# Mutations in a nanobody against an HD-GYP domain-containing protein

The target was an HD-GYP domain-containing protein from Paenibacillaceae.

Target sequence: MKVSNALTSFQSSQTMVETLAANKWMGFLRNKDLDTYRHCLRVANMSKKVAAVFQLAPHVSDNLITGCFLHDLGKIMIPSDVLLQKGSLDYKQWFLVRMHPQLGAELLEHMPNIDREIIDVVRYHHERWDGNGYPEGLSREQIPFLARICAIIDAFDCMISNQPYRGAMSAEEAKNELIRNSGTQFDSRLVPPILDCLK

Starting nanobody, numbered sequentially along the chain: EVQLVESGGGLVQAGGSLRLFCAASGFTVSNSIMAWLRQAPGKRREWVALILMSGTKLYADSVKDRFTISRDNAKNTVSLQMNSLKPEDTAIYFCARLAPGTPPLWGQGTQVTVSS

Co-folded model of the target and the binder:
Amino acid sequence: MKVSNALTSFQSSQTMVETLAANKWMGFLRNKDLDTYRHCLRVANMSKKVAAVFQLAPHVSDNLITGCFLHDLGKIMIPSDVLLQKGSLDYKQWFLVRMHPQLGAELLEHMPNIDREIIDVVRYHHERWDGNGYPEGLSREQIPFLARICAIIDAFDCMISNQPYRGAMSAEEAKNELIRNSGTQFDSRLVPPILDCLK
Amino acid sequence: EVQLVESGGGLVQAGGSLRLFCAASGFTVSNSIMAWLRQAPGKRREWVALILMSGTKLYADSVKDRFTISRDNAKNTVSLQMNSLKPEDTAIYFCARLAPGTPPLWGQGTQVTVSS
């Protein structure tokens, strides 16, 4: 149900050309890295709840959900032996993983009629409120609003999920971590209302 | 049909410079994400530089400020200018094309040997 609903929502909110190309590329991600694909679905589903809490206009809500679904799209361009590495990442190859926001944005910029807000979520979801993020080191309100939301949801899902290098946190531990990083990694005004959506 | 042919390798003393070339056929380099990677004997391959379709250039920390990736759309080539070479830069260097959902395509490579 969650997978089916997310795909149906994206198809209904976009032009046929945009929807077809995005679904094809997310299909490549699913085949390449199922855990990351499922992560994208969970982040998109959580963003639906967040959009409702912020009372976003329907167009803005659709852009947030779509951007959250696509946020890790650029990983389809990263070689599997780097992306799916077990254990700690080799520091020499970390730069490839850190490129996925730019790679995803590059793919989307070549699609006709894709909303810039969606591209902005994908490109900037690893920017930090304090300016120590990537790819551009944007800070504070320089970071697009929807990307600031996506960053919080993305971090939460990563913390509560099992990772090759660590076990999952409880939801309560993950929420405490979001609070600790409010005002540094995350926009402090967005953390409290988003926490109310997270389980 | 799609081929990448690397050239320009050789023997060079530490501190020297070398320029590698990659000739592409069967596709247009400006419409692709192009990369250089290297592999020393007995070591894992290491990705060292990328050039995005936008022209944005990205480098591994180990080569940043010493290597410059470029492309020549008229000749359909990608190049790697390598300055301030160190013995640890010794490797076979491969040019690669990155494409969605498929393994990277690369050529047979060109040997670079940096003597101390």
């Amino acid at each position: 149900m969650k997978v089916s609903n997310a795909l149906t929502s994206f198809q209904s909110s976009q032009t046929m050309v945009e929807t077809l190309a995005a679904n094809k590329w997310m299909g490549f991600l699913r085949n390449k890295d199922l855990d990351t694909y499922r992560h994208c679905l969970r982040v998109a589903n959580m963003s639906k709840k967040v959009a409702a809490v912020f009372q976003l206009a329907p167009h803005v809500s659709d852009n947030l959900i779509t951007g959250c679904f696509l946020h890790d799209l650029g990983k389809i361009m990263i070689p599997s032996d780097v992306l799916l590495q077990k254990g700690s990442l080799d520091y020499k190859q970390w730069f490839l993983v850190r490129m996925h926001p730019q790679l995803g944005a590059e793919l989307l910029e070549h699609m006709p009629n894709i909303d810039r807000e969606i591209i902005d979520v994908v490109r900037y979801h690893h920017e930090r409120w304090d300016g120590n993020g990537y790819p551009e080191g944007l800070s504070r309100e320089q970071i697009p609003f929807l990307a600031r939301i996506c960053a919080i949801i993305d971090a939460f899902d990563c913390m509560i999920s099992n990772q090759p290098y660590r076990g999952a946190m409880s939801a309560e531990e993950a929420k405490n971590e979001l609070i600790r990083n409010s005002g540094t990694q995350f926009d402090s005004r967005l953390v409290p209302p988003i926490l109310d959506c997270l389980k | 049909e799609v081929q990448l042919v690397e050239s320009g390798g050789g023997l060079v003393q530490a501190g020297g410079s070398l320029r590698l070339f990659c000739a592409a056929s069967g596709f247009t380099v400006s419409n692709s994400i192009m990369a250089w990677l290297r592999q020393a004997p007995g070591k894992r391959r290491e990705w060292v530089a990328l050039i995005l379709m936008s022209g944005t250039k990205l480098y591994a920390d180990s080569v940043k400020d010493r290597f410059t990736i470029s492309r020549d759309n008229a000749k359909n080539t990608v190049s790697l200018q390598m300055n301030s070479l160190k013995p640890e830069d010794t490797a076979i260097y491969f040019c690669a094309r990155l494409a969605p959902g498929t393994p990277p395509l690369w050529g047979q490579g060109t040997q670079v040997t940096v003597s101390s």

All structures and binding outcomes here were predicted by computer, not measured.

## Mutant 1: S32A and L58Y

In the binder, Ser32 of CDR1 made no steady target contact, while Leu58 of CDR2 rested against target Met99. Together, S32A and L58Y were predicted to improve binding, and this mutant became the parent sequence.

Ala32 remained out of contact, but Tyr58 reached target Phe95 and Gln102 as well as Met99, and binder Leu52 also met Gln102. The broad aromatic ring probably covered this patch more fully, although neither mutation was tested alone.

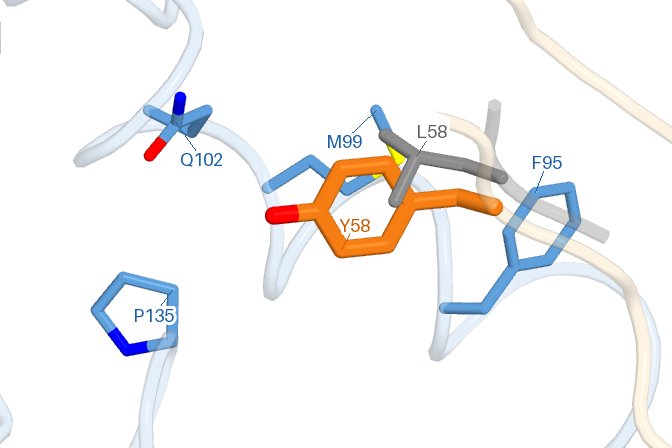
L58Y, with the old side chain gray, the new one orange, and target Phe95, Met99, Gln102 and Pro135 blue. In every panel, a dashed line is a polar contact in that particular model; the text counts only contacts that most of the models share.

## Mutant 2: L50G and S54Y

In CDR2, Leu50 lay against target Phe95, Leu96 and Met99, and Ser54 hydrogen-bonded to target Glu106 through both backbone and side chain. The mutant was a far poorer predicted binder than its parent and could not be placed reliably on the target. Glycine may have left a hydrophobic gap, and tyrosine may have been too long to reproduce serine's bonding.

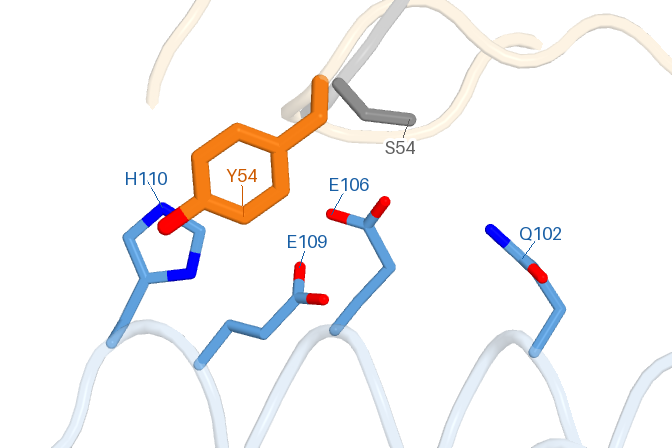
S54Y, overlaid on the parent's pose, with target Gln102, Glu106, Glu109 and His110.

## Mutant 3: L52F, Y58W and P100M

Binder Leu52 touched target Gln102 and Glu106, Tyr58 covered the target's Phe95 patch, and Pro100 in CDR3 met target Ile76 and Met77. Enlarging all three was predicted to impair binding severely. No dependable complex emerged, perhaps because the larger rings crowded CDR2 or because CDR3 lost proline's rigidity.

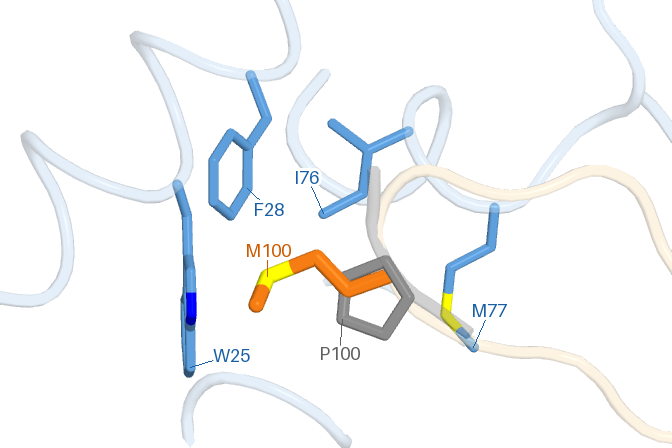
P100M with target Trp25, Phe28, Ile76 and Met77.

## Mutant 4: N31S and P104T

Asn31 in CDR1 had no lasting target contact, and Pro104 in CDR3 sat against target Pro79. This mutant was a better predicted binder and became the parent sequence.

Thr104 only grazed Pro79, but binder Leu98 now settled against that residue, while Leu52 lost its contact with target Gln102. Removing the proline may have let CDR3 rearrange, though a contribution from N31S could not be excluded.

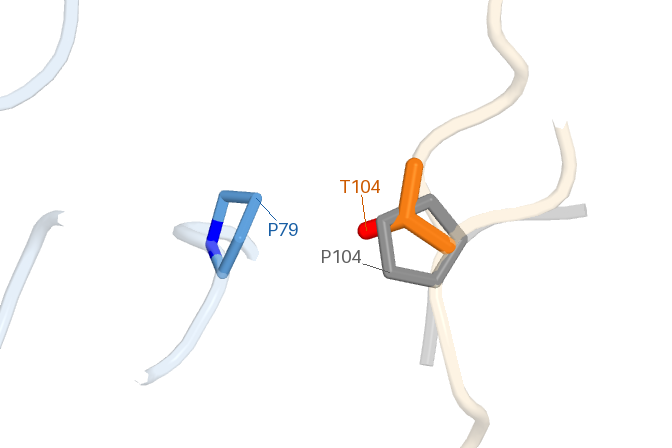
P104T beside target Pro79.

## Mutant 5: A99Q and T102E

Within CDR3, Ala99 brushed target Ile76 and Met77, and Thr102 had no steady partner. Predicted binding was essentially unchanged, so the parent sequence was kept. Gln99 made the same glancing contacts and Glu102 gained none, suggesting that these polar side chains had room but little to engage.

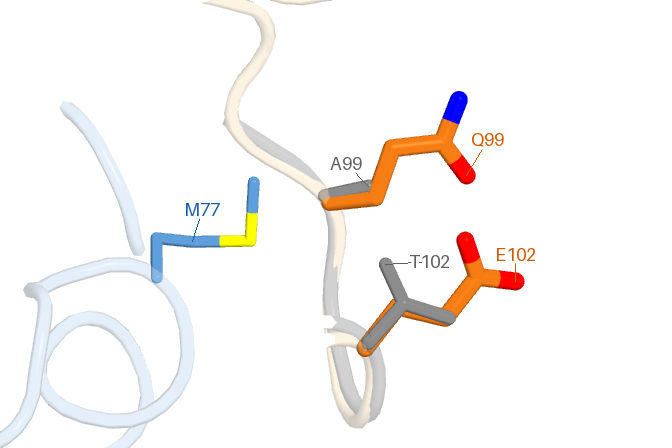
A99Q and T102E with target Met77.

## Mutant 6: S54G and Y58I

Binder Ser54 bonded to target Glu106, while Tyr58 spanned target Phe95, Met99 and Gln102. These mutations were predicted to impair binding greatly, leaving the nanobody's placement uncertain. Glycine lacks serine's hydroxyl and isoleucine lacks tyrosine's flat face, so two CDR2 anchors may have weakened at once.

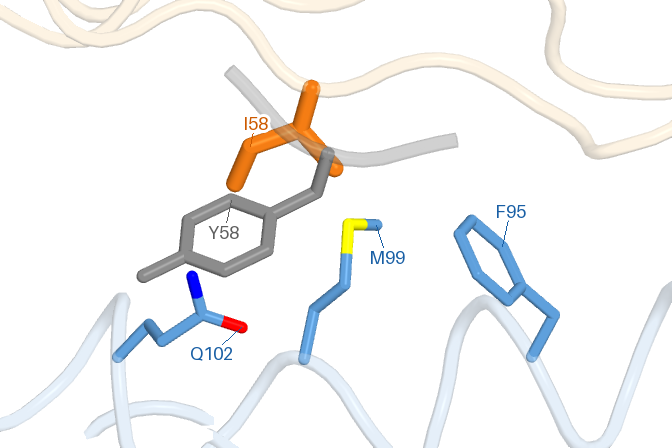
Y58I with target Phe95, Met99 and Gln102.

## Mutant 7: Y58L and L98I

Binder Tyr58 lay across the target's Phe95 patch, and Leu98 in CDR3 leaned on target Pro79. The result was a much poorer predicted binder with no reliable binding geometry. Leucine had occupied position 58 in the starting interface, so the reversion may not explain the whole loss. Isoleucine branches closer to the backbone than leucine and might have fitted badly at 98.

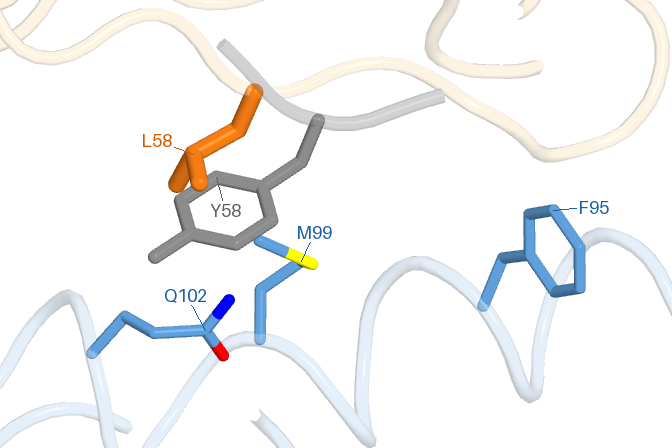
Y58L with target Phe95, Met99 and Gln102.

## Mutant 8: L50M, S54H and L98R

Binder Leu50 contacted target Leu96 and Met99, Ser54 bonded to target Glu106, and Leu98 met target Pro79. Changing all three was predicted to impair binding sharply, and no convincing complex formed. Plausible causes included arginine's charge beside a nonpolar surface and histidine's bulk in a site occupied by serine.

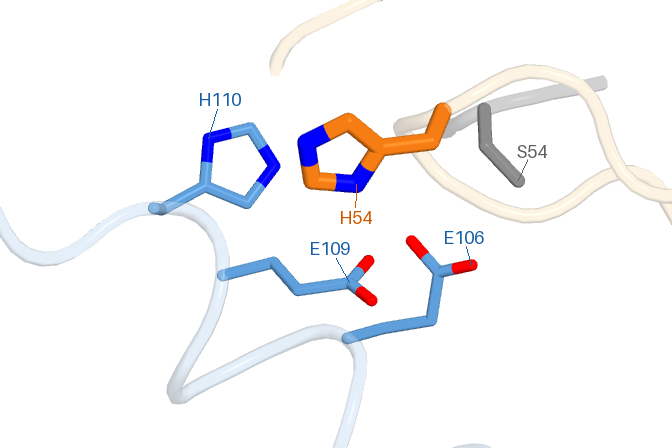
S54H with target Glu106, Glu109 and His110.

## Mutant 9: S54K and Y58F

These CDR2 mutations removed the hydroxyls of Ser54, which bonded to target Glu106, and Tyr58, whose side chain touched target Phe95, Met99 and Gln102. The mutant was a far poorer predicted binder, without a trustworthy pose. Lysine might seem a natural partner for glutamate, but the site probably depended on short-range geometry more than on charge. The cost of Y58F alone remained unknown.

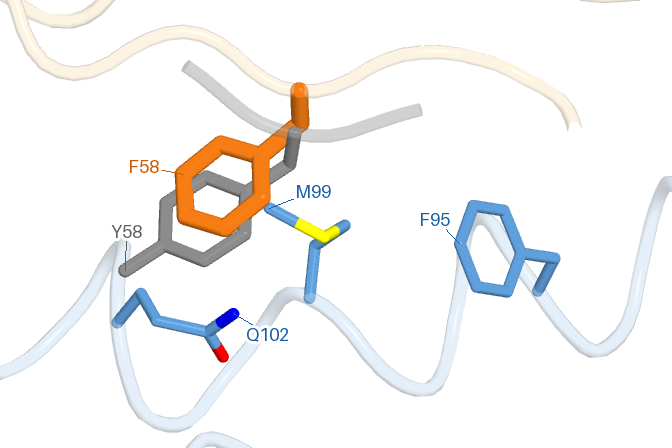
Y58F with target Phe95, Met99 and Gln102.

## Mutant 10: Y59W, L98E and A99M

Tyr59 in CDR2 skimmed target Phe95. In CDR3, Leu98 rested on target Pro79, and Ala99 lightly touched target Ile76 and Met77. The combination was predicted to impair binding heavily, and its contacts could not be assigned. Placing glutamate against a nonpolar ring was a likely penalty, though the two bulkier residues could also have interfered.

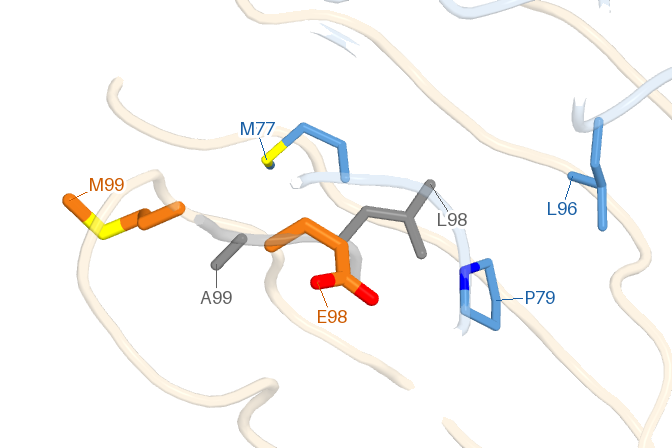
L98E and A99M with target Met77, Pro79 and Leu96.

## Mutant 11: I33F, L50W and S54P

Ile33 in CDR1 touched target Met77 and Leu103. Binder Leu50 met target Leu96 and Met99, and Ser54 bonded to target Glu106. This was a much poorer predicted binder, with no well-defined position on the target. The aromatic rings may have overfilled the interface, and proline has neither a backbone NH nor a hydroxyl to offer glutamate.

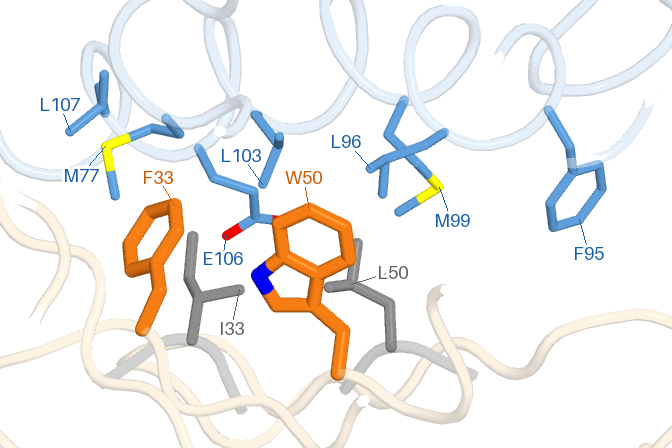
L50W and I33F with target Met77, Phe95, Leu96, Met99, Leu103, Glu106 and Leu107.

## Mutant 12: T56K, A99Q and P103A

Neither Thr56 in CDR2 nor Pro103 in CDR3 held a steady target contact, and binder Ala99 only grazed target Ile76 and Met77. The three mutations were predicted to improve binding and were carried into the parent sequence.

Contacts at these positions stayed the same and did not explain the gain. A99Q had brought no benefit alongside T102E, hinting that Lys56 or Ala103 mattered, perhaps through charge or loop shape.

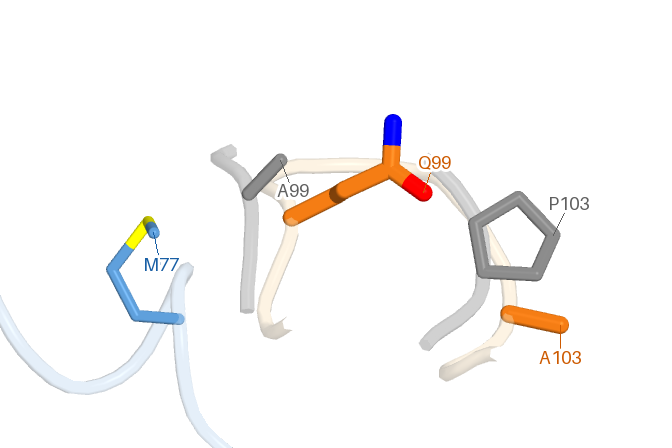
A99Q and P103A with target Met77.

## Mutant 13: L50D, Y59R and L98M

In the new parent, Leu50 pressed against target Phe95 and Met99, Tyr59 brushed Phe95, and Leu98 lightly touched target Met77, Pro79 and Leu96. The mutant was a far poorer predicted binder and lacked a credible pose. Burying aspartate against hydrophobic residues would be costly, although its effect was not separated from the others.

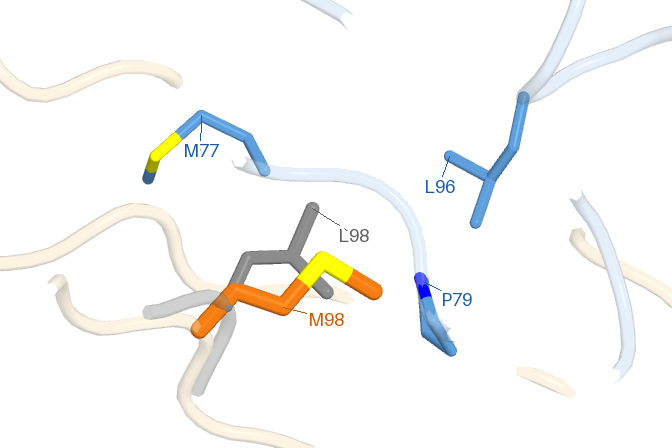
L98M, overlaid on the parent's pose, with target Met77, Pro79 and Leu96.

## Mutant 14: K56R and G101Y

Binder Lys56 had no steady partner, and Gly101 in CDR3 just reached target Ile76. The pair was predicted to impair binding and was not kept. Tyr101 gained a contact with target Phe28, but Arg56 lay near target Arg123. Repulsion between the positive charges, or the loss of glycine's flexibility, may have outweighed the added packing.

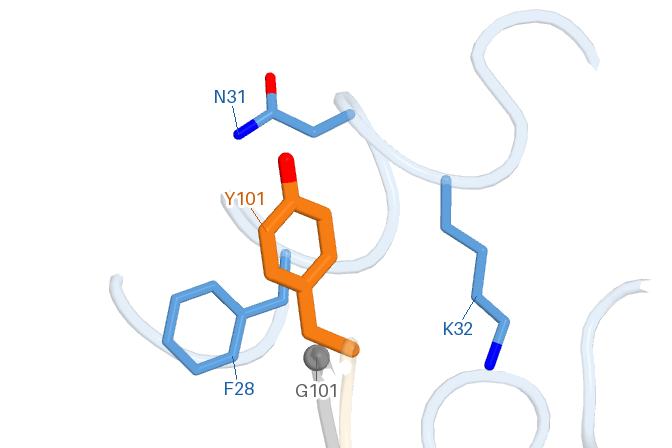
G101Y with target Phe28, Asn31 and Lys32.

## Mutant 15: I33R and L98M

Binder Ile33 sat against target Leu103, while Leu98 skimmed target Met77, Pro79 and Leu96. A much poorer predicted binder resulted, with no dependable placement. Arginine probably suited the hydrophobic site poorly, but L98M, also present in mutant 13, could have contributed.

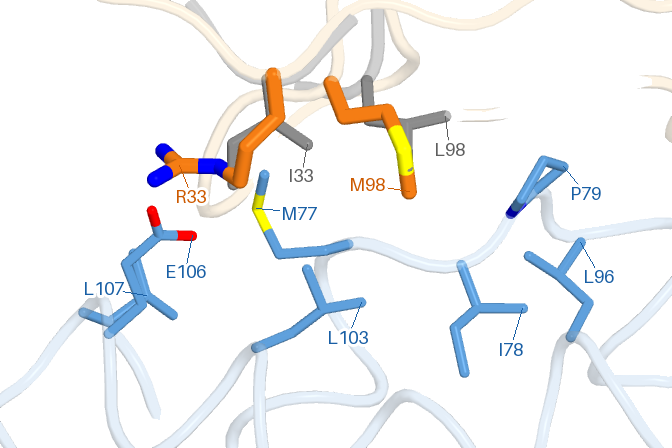
I33R and L98M with target Met77, Ile78, Pro79, Leu96, Leu103, Glu106 and Leu107.

## Mutant 16: Y58N and L98Q

Binder Tyr58 covered target Phe95, Met99 and Gln102, and Leu98 bordered the target's Pro79 patch. Replacing both with amides was predicted to impair binding severely, and the complex became uncertain. These polar side chains were probably poor substitutes against largely nonpolar surfaces.

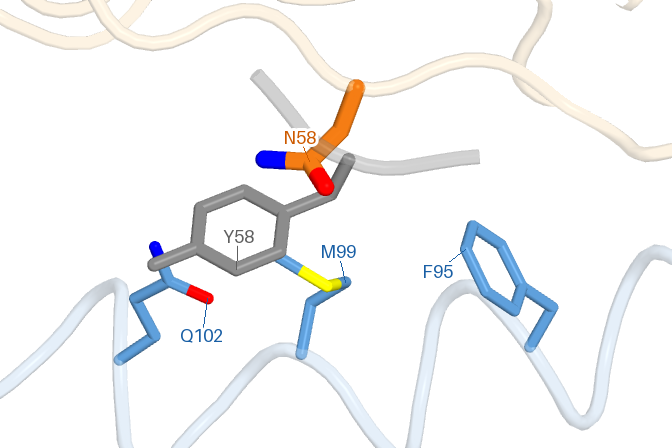
Y58N with target Phe95, Met99 and Gln102.

## The final design: N31S, S32A, T56K, L58Y, A99Q, P103A and P104T

Mutant 12, which inherited the mutations of mutants 1 and 4, was the best overall. It was a far better predicted binder than the starting nanobody, and its interface was modelled with confidence.

Final sequence: EVQLVESGGGLVQAGGSLRLFCAASGFTVSSAIMAWLRQAPGKRREWVALILMSGKKYYADSVKDRFTISRDNAKNTVSLQMNSLKPEDTAIYFCARLQPGTATLWGQGTQVTVSS

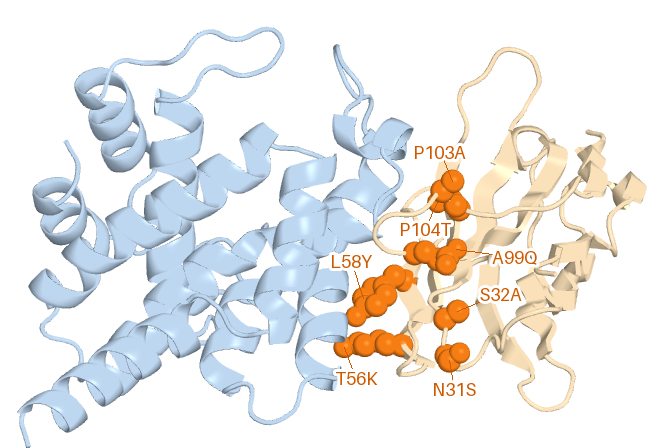
The final complex, with the target pale blue, the binder pale orange, and side chains that differ from the start as orange spheres.

## What this target wants from a binder

The predictions favored hydrophobic cover for the target helix bearing Phe95, Leu96 and Met99, supplied by binder Trp47, Leu50 and the aromatic Tyr58. They also favored a small hydrogen-bonding residue at 54, where serine joined the backbone of binder Met53 in holding target Glu106, with Leu52 packed alongside. Compact nonpolar residues suited the neighbouring sites: binder Ile33 against target Leu103, Leu98 near target Pro79, and Pro100 against target Phe28, Ile76 and Met77.

The framework added polar links that no mutant tested. Binder Arg44 and Asp61 hydrogen-bonded to target Gln85 and Tyr91, respectively, and binder Arg45 formed a salt bridge with target Asp81.

Apart from L58Y, the favored mutations lay at the edge of the interface or outside it, including the replacement of binder prolines 103 and 104. The predictions disfavored mutants that put charge or extra bulk at 33 or 50, replaced Ser54, Tyr58 or Leu98, or paired Arg56 with Tyr101. Because every mutant combined mutations, these preferences for individual positions remained inferences.